A phenylalanine sits almost at the C-terminus of the target, a Pseudomonas protein with an antitoxin Xre/MbcA/ParS-like toxin-binding domain, and the starting nanobody gathers side chains around its ring. All structures and effects described here are computed, with each design judged at its predicted interface, and none is measured.

Target sequence, possibly one domain of the protein: MLIEFDLNHNDAQALLHHCTEHQPSSEDFRENARLREALETLAEAINDVMSPREESPKSSETIDPQLLDAAMAIFGDKKSAVDWLSKPLRTLGAKRPRDVSIEHALTLLARIEHGFGA

Starting nanobody: QVQLVESGGGSVQAGGSLRLSCAASGSIDSFAAMGWYRQAPGKQRELVAAIFMYGRTKYADFVKGRFTISRDNAKNTVYLQMNSLKPEDTAVYYCKANDIDYYDGYDGYDYWGQGTQVTVSS

The two are predicted to dock like this:
């Protein structure tokens, strides 16, 4: 679900502070965990807007060679590796493995290999 | 929630063949890998064979050449054809799937079947 806000800097900072300090403490540990994740997601979004970082992953014409090599080791050939790296995944918030940080994408590949590499 | 149901186990004489099936309750297209483990009494569970999303296969050294893993996406099923069976192949065989695209709260992405017994007599 996409939600958009138009916040001034002071309001964004106040909201970020609240999201960071709130600690869910209800009797339902699953609800606490879900609320904590939601607050962390919101805090990260606010931080991204307030930070002067312009280094978002671009839709790239070229996949990082390290990432491509790791995917080829699992899937067996370049075409299959590129196809998987280009597939939007729910675990990545509908982003493609090729469009997230290389550390995140390599972690995901390691989880696949660990499950069947041992 | 995906469920994996194994079938095709049973008893067979040494040198015989069995075909194991693992049917998924939903599409297997989102599984990055599926495969088979086995566990003999008193031993740790060990990988037998895996098939990855786009068809690459992997076999444990002890079964290479005798077993073949395959998948049928239309039937949401993975197969293990076991030929030239030996008494040391006697074990419970478990289907496993890794659904990297699955999200169910905070739990892991691995699914296991209940197991099917394979018994190879001399």
């Amino acid at each position: 679900m996409l939600i958009e806000f138009d916040l001034n800097h002071n309001d964004a900072q106040a909201l970020l502070h609240h999201c960071t300090e709130h600690q869910p403490s209800s009797e339902d540990f699953r609800e606490n965990a879900r609320l904590r994740e939601a607050l962390e997601t919101l805090a990260e979004a606010i931080n991204d807007v307030m930070s002067p970082r312009e280094e978002s992953p671009k839709s790239s014409e070229t996949i990082d060679p390290q990432l491509l090599d790791a995917a080829m080791a699992i899937f067996g050939d370049k075409k299959s590796a590129v196809d998987w790296l280009s597939k939007p995944l729910r675990t990545l918030g509908a982003k493609r493995p090729r469009d997230v940080s290389i550390e995140h994408a390599l972690t995901l590949l390691a989880r696949i290999e660990h499950g069947f590499g041992a | 929630q995906v469920q994996l149901v194994e079938s095709g186990g049973g008893s067979v004489q040494a040198g015989g063949s069995l075909r194991l099936s693992c049917a998924a309750s939903g599409s297997i297209d989102s599984f990055a890998a599926m495969g088979w483990y086995r566990q003999a009494p008193g031993k740790q569970r060990e990988l037998v064979a895996a098939i990855f999303m786009y068809g690459r296969t992997k076999y444990a050294d002890f079964v290479k050449g005798r077993f073949t893993i395959s998948r049928d996406n239309a039937k949401n099923t993975v197969y293990l054809q076991m030929n030239s069976l030996k008494p040391e192949d006697t074990a419970v065989y478990y289907c496993k799937a890794n659904d990297i695209d699955y999200y169910d709260g905070y739990d892991g992405y691995d699914y296991w079947g209940q197991g099917t017994q394979v018994t190879v007599s001399s």

Residues are numbered sequentially along each chain, without an antibody scheme, so that phenylalanine is target F116. Each edit changes the binder and is made on the parent, the best design so far.

## Trial 1: D101N

Problem. D101, in the binder's CDR3, rests against target R90 and hydrogen-bonds to its backbone. Is D101N predicted to do anything to binding?

Solution. Not really, it is predicted to be neutral, and the parent stays. The variant has no reliable pose, so what the uncharged amide touches is unknown.

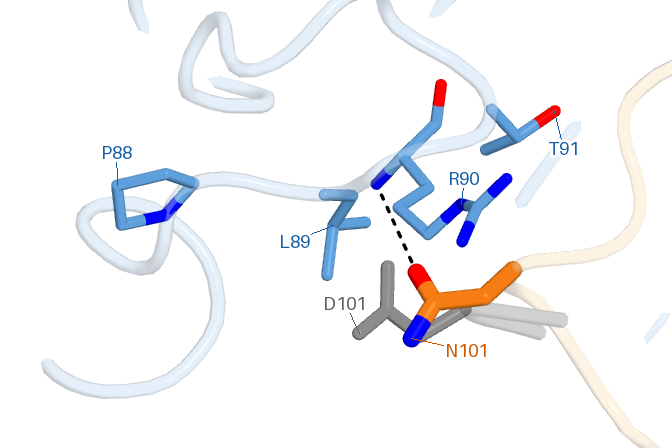
D101N near target L89, R90 and T91, with the old side chain gray, the new one orange and target residues blue. Throughout, dashed lines are the polar contacts of just the one model drawn; the discussion ignores those that don't recur across predictions.

## Trial 2: Y106D

Problem. Y106 in CDR3 has no lasting contact with the target. What would you expect from Y106D?

Solution. Expect roughly unchanged binding, so the parent stays. Aspartate makes no lasting contact either, which probably explains the indifference. Elsewhere, binder N98 gains a hydrogen bond to the target's R111 backbone, and binder R56 leaves target G76.

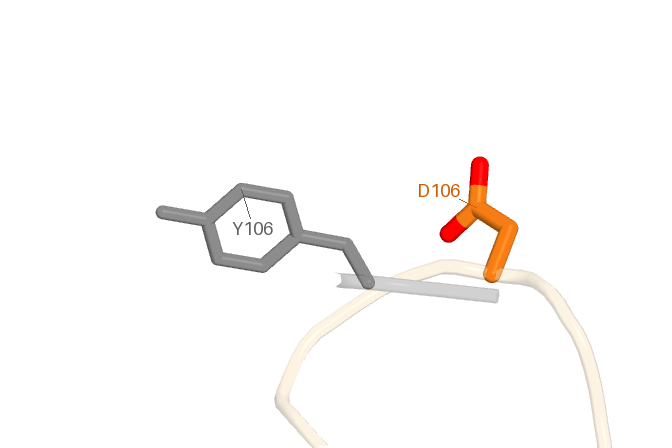
Y106D, with no target residue near enough to draw.

## Trial 3: S30W

Problem. S30 in CDR1 just grazes target K87. Does S30W improve predicted recognition of the target?

Solution. No, predicted recognition worsens, and the edit is dropped. The bulky indole may be hard to accommodate at this edge, but the pose is too uncertain to show it.

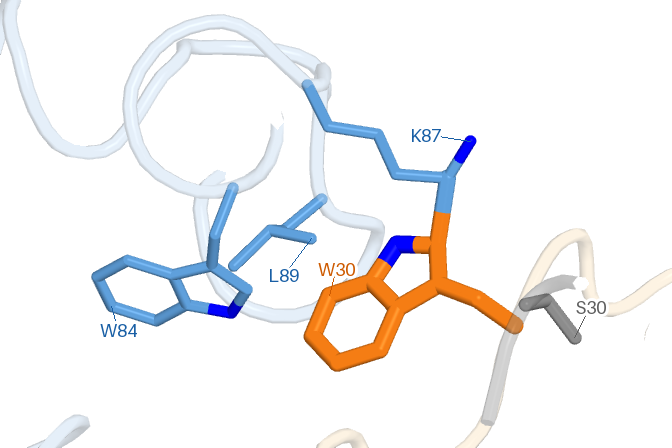
S30W near target W84, K87 and L89.

## Trial 4: N98L

Problem. N98 in CDR3 lies against target F116. After N98L, is the binder predicted to be worse or better than the parent?

Solution. It is predicted to bind far better and becomes the parent. Leucine packs against target I112 as well as F116. Binder D101 gains a salt bridge with target R90 and a hydrogen bond to the T91 backbone, while the backbone of binder D107 bonds to target R111. A nonpolar side chain probably suits this greasy helix face better than an amide, and may settle the rest of CDR3.

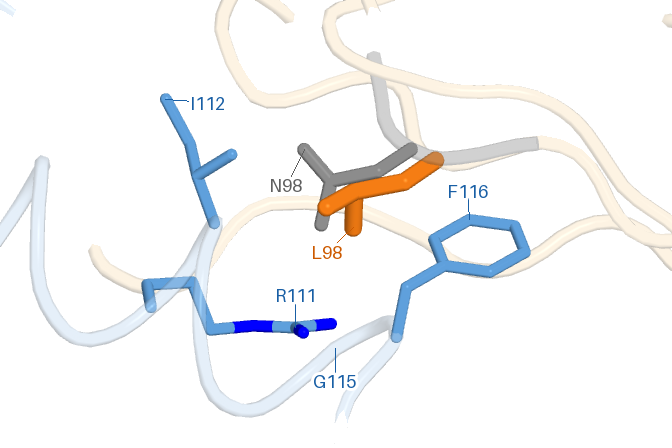
N98L beside target R111, I112, G115 and F116.

## Trial 5: A32M

Problem. A32 in CDR1 touches target I112. Does A32M alter predicted binding?

Solution. Yes, it weakens predicted binding and is discarded. Methionine reaches target F75 and W84 as well as I112, but binder D107 loses its backbone bond to target R111. The longer side chain may nudge the binder out of position, outweighing the added packing.

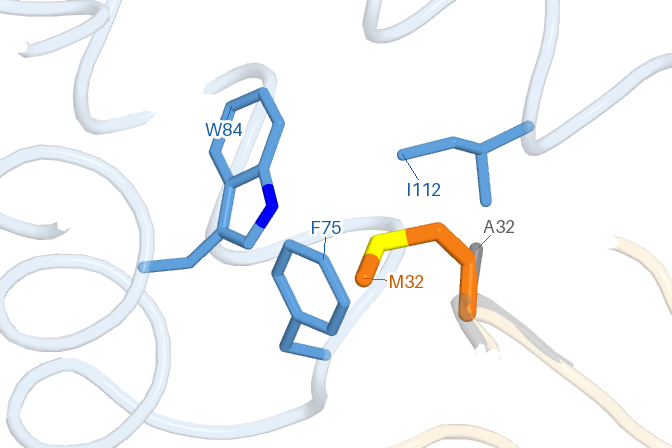
A32M among target F75, W84 and I112.

## Trial 6: D104Y

Problem. D104 in CDR3 has no consistent partner on the target. What should you expect with D104Y?

Solution. Expect weaker binding, so the parent is kept. Tyrosine only brushes target T91, while binder D101 loses its packing on target R90 and its bond to the T91 backbone. The ring seems to disturb a useful neighbor while adding little itself.

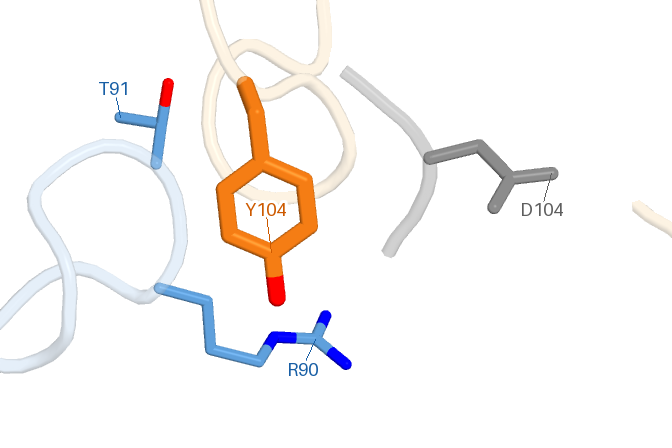
D104Y near target R90 and T91.

## Trial 7: L98G

Problem. The binder's L98 packs against target I112 and F116. Does L98G confer better recognition in the model?

Solution. No, modelled recognition worsens sharply, and leucine stays. No dependable pose emerges, but glycine presumably strips away nonpolar packing and loosens CDR3. This fits the advantage of leucine over asparagine.

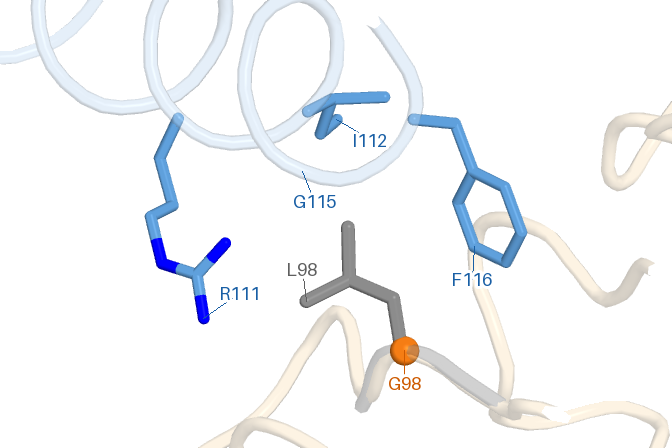
L98G, laid onto the parent's pose, beside target R111, I112 and F116.

## Trial 8: R56K

Problem. R56 in CDR2 lies along target I74, F75 and G76 and hydrogen-bonds to the I74 backbone. How is the R56K variant predicted to compare with the parent?

Solution. It is predicted to bind about the same, so arginine stays. Lysine packs on target F75 and bonds to the A73 backbone instead. Either long, positive side chain can apparently donate a hydrogen bond to the carbonyls at this helix end.

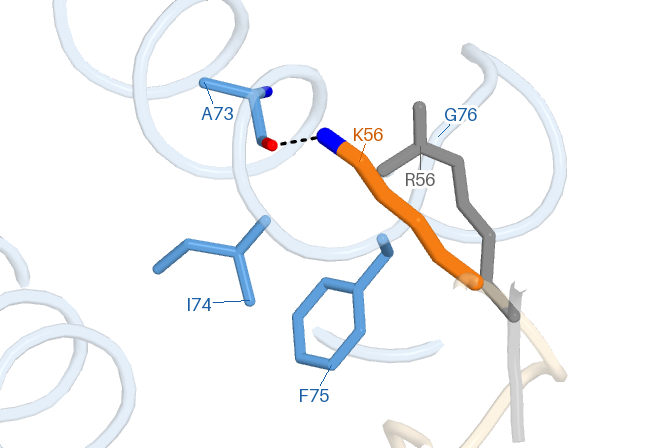
R56K beside target A73, I74, F75 and G76.

## Trial 9: D101T

Problem. Binder D101 now packs on target L89 and R90, hydrogen-bonds with R90 and the T91 backbone, and forms a salt bridge with R90. Does D101T make any predicted difference?

Solution. Yes, it weakens predicted binding and is set aside. Threonine only skims target R90 and T91. The backbone of binder I100 picks up a bond to T91, but binder D107 loses its bond to target R111. A short, uncharged side chain probably cannot replace the carboxylate's hold on this loop.

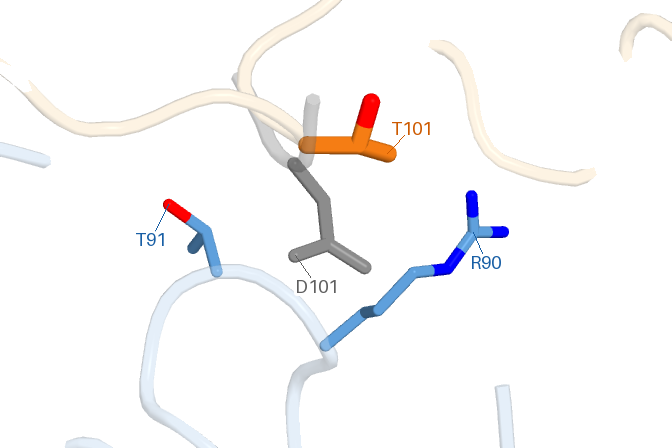
D101T beside target R90 and T91.

## Trial 10: D110G

Problem. D110 in CDR3 forms a salt bridge with target R111. What do you expect D110G to do?

Solution. Expect much weaker binding, so aspartate is retained. Glycine makes no stable contact, and binder D101 loses its packing on target L89 along with its salt bridge and backbone bond to R90. D110 may therefore both pair with a charge and help hold CDR3 in shape.

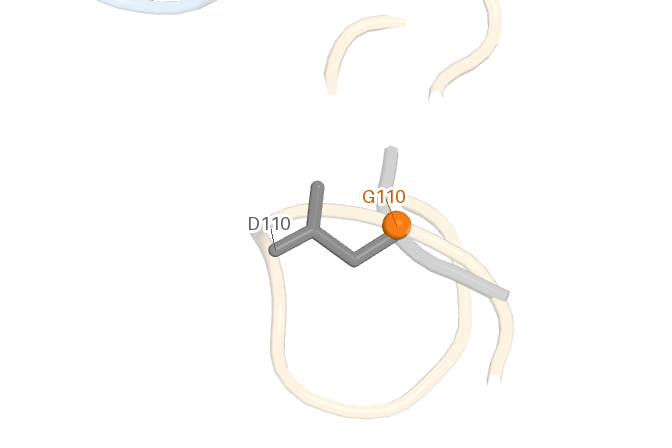
D110G, with no target residue within drawing distance.

## Trial 11: A33P

Problem. A33 in CDR1 sits against target F116. Is A33P predicted to improve recognition?

Solution. No, predicted recognition is far worse, and the parent stands. Proline still touches F116, and binder A32 leaves target I112. Yet binder D29 gains a salt bridge with target K87, and binder M53 gains packing on W84 and I112. These contacts do not explain so large a loss. Proline's rigid backbone, which lacks an amide hydrogen, may distort the end of CDR1.

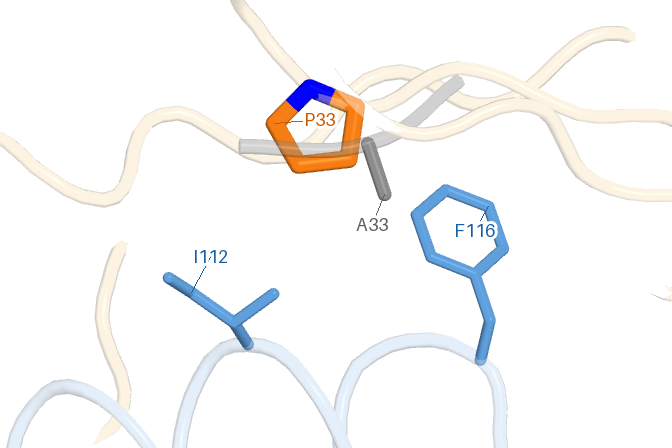
A33P beside target I112 and F116.

## Trial 12: F52M

Problem. F52 in CDR2 packs against target I74 and I112. With F52M, is the binder expected to be worse or better than the parent?

Solution. It is expected to bind worse, so phenylalanine remains. Methionine makes only glancing contact with target I74, F75 and I112, and the bond from binder D107 to target R111 disappears. A broad, rigid ring probably fills this nonpolar space better than a thin, flexible chain.

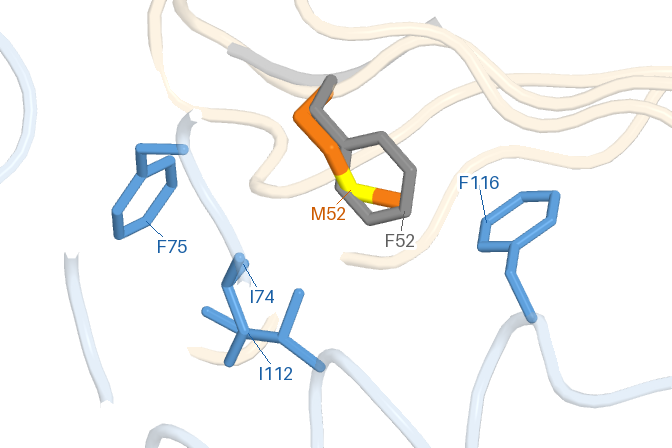
F52M among target I74, F75, I112 and F116.

## Trial 13: I100W

Problem. I100 in CDR3 nestles against target L108, R111 and I112. Does I100W affect predicted binding at all?

Solution. Yes, it greatly weakens predicted binding and is not kept. The variant cannot be placed with confidence. Tryptophan may simply be too large for a space that suits isoleucine.

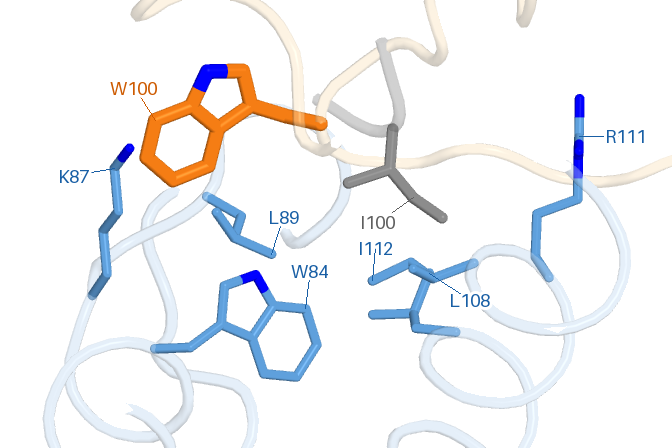
I100W, laid onto the parent's pose, near target W84, L108, R111 and I112.

## Trial 14: S30I

Problem. In the present parent, binder S30 makes no persistent contact with the target. What would you expect after S30I?

Solution. Expect much weaker binding, so serine stays. Isoleucine finds no partner either, and hydrogen bonds vanish elsewhere: binder Y54 to target W84, R56 to target I74, and the D101 backbone to target R90. The effect looks indirect. Since tryptophan also fares worse here, CDR1 may need a small or polar residue to keep its shape.

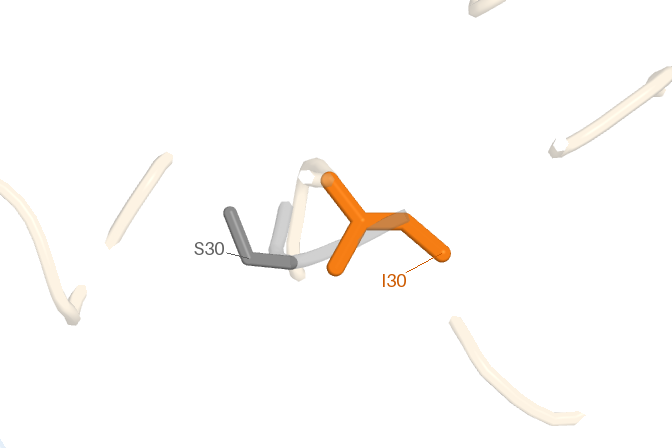
S30I, with no target residue close enough to show.

## Trial 15: D101G

Problem. Binder D101 still engages target L89, R90 and T91, including the salt bridge with R90. Does D101G give better predicted recognition?

Solution. No, predicted recognition falls steeply, and the edit is discarded. Glycine keeps just a light touch on R90, and binder D107 loses its bond to target R111. Like threonine, it gives up the charge pair and hydrogen bonds, and its flexibility may explain the larger loss.

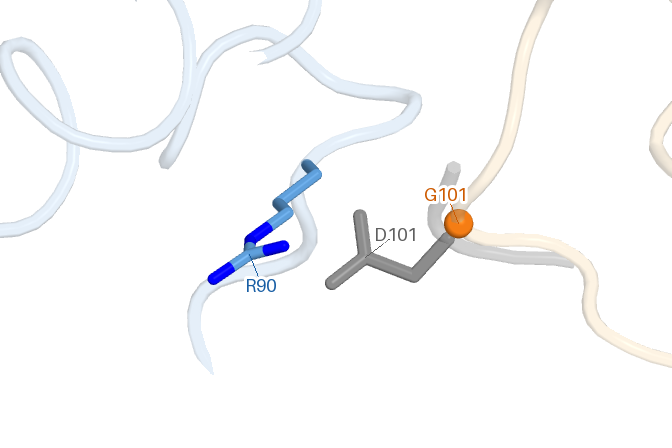
D101G near target R90.

## Trial 16: A32D

Problem. Binder A32 rests on target I112. Is the A32D variant predicted to bind worse or better than the parent?

Solution. It is predicted to bind better and becomes the parent, carrying N98L+A32D. Aspartate keeps the I112 contact and hydrogen-bonds to target W84, presumably at the indole NH. Binder F52 gains packing on target F75 and F116, while framework Y37 loses its packing on F116. Given methionine's result, this spot seems to reward a short hydrogen-bond acceptor over nonpolar bulk.

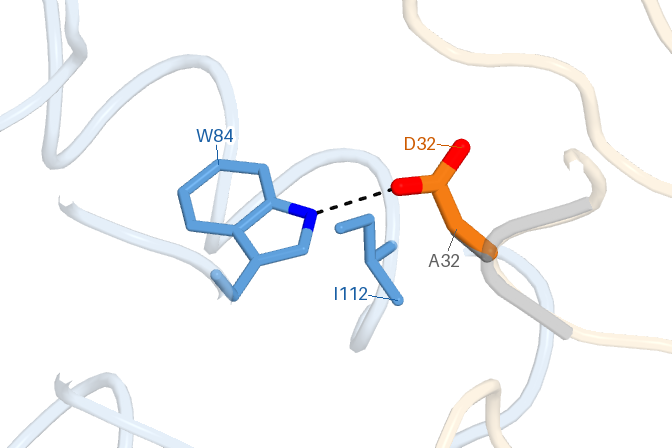
A32D beside target W84 and I112.

## Trial 17: R56L

Problem. Binder R56 now hydrogen-bonds to the backbone of target A73 and I74 and packs on I74 and F75. Does R56L change predicted binding?

Solution. Yes, it weakens predicted binding, so arginine is kept. Leucine packs on target I74, F75 and G76 but cannot make the side-chain hydrogen bonds. Binder Y54 gains a bond to target D83, and binder F52 leaves F75. Because lysine is tolerated, a positive hydrogen-bond donor probably matters more here than packing alone.

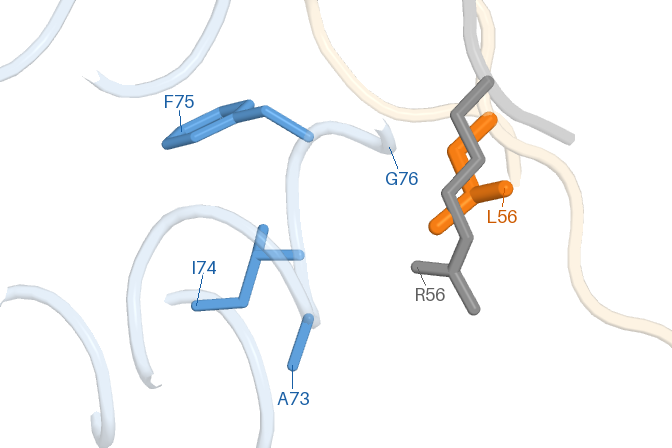
R56L beside target A73, I74, F75 and G76.

## Trial 18: D101N

Problem. Binder D101 retains its packing, hydrogen bonds and salt bridge at the target's L89–T91 loop. What would you expect from D101N on this parent?

Solution. Expect weaker binding, so the parent is unchanged. Asparagine preserves the packing and hydrogen bonds, and binder Y37 regains its packing on target F116, but the salt bridge with R90 is gone. That points to the charge itself. The same edit is neutral in the starting design, probably because that design has no such bridge to lose.

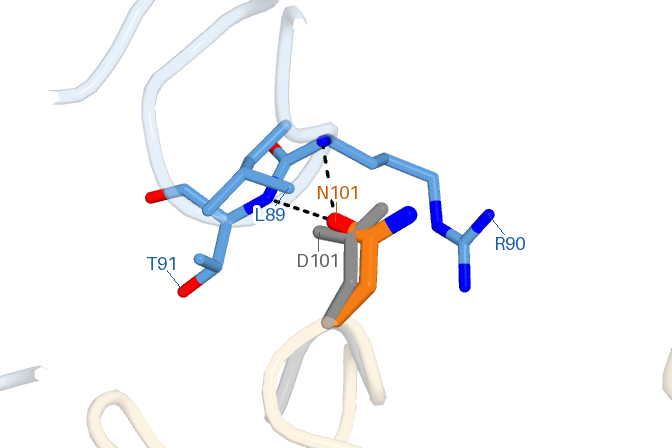
D101N beside target L89, R90 and T91.

## What this target wants

The best design overall is N98L+A32D. It is predicted to bind far better than the start, and its modelled interface is moderately confident.

Final sequence: QVQLVESGGGSVQAGGSLRLSCAASGSIDSFDAMGWYRQAPGKQRELVAAIFMYGRTKYADFVKGRFTISRDNAKNTVYLQMNSLKPEDTAVYYCKALDIDYYDGYDGYDYWGQGTQVTVSS

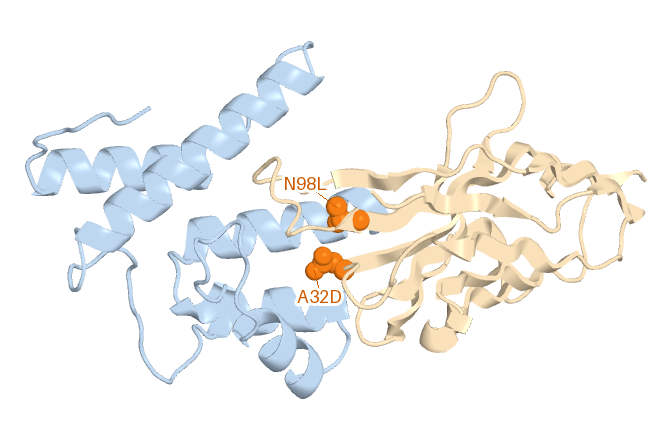
The final complex, with the target pale blue, the binder pale orange and the side chains that differ from the start as orange spheres.

The predictions favor well-fitted nonpolar side chains over the target's I74, F75, L108, I112 and F116: leucine at binder position 98, isoleucine at 100, phenylalanine at 52 and alanine at 33. Binder L47 and A50 also pack on F116, Y37 and K96 bond to the target's G115 backbone, and Y54 lies against F75 and W84, though no trial tests these positions.

Around that core, the predictions favor specific polar partners. Aspartates at binder 101 and 110 pair with target R90 and R111, and an aspartate at 32 hydrogen-bonds to W84. Arginine or lysine at binder 56 meets the target's backbone at A73 or I74.

They disfavor added bulk at binder 30, 100 and 104, methionine at 32 or 52, proline at 33, glycine at 98, 101 or 110, and removal of the charges that meet the target at 56, 101 and 110. Even positions with little or no contact deserve care: binder 106 tolerates aspartate, but the edits at 30 and 104 weaken predicted binding.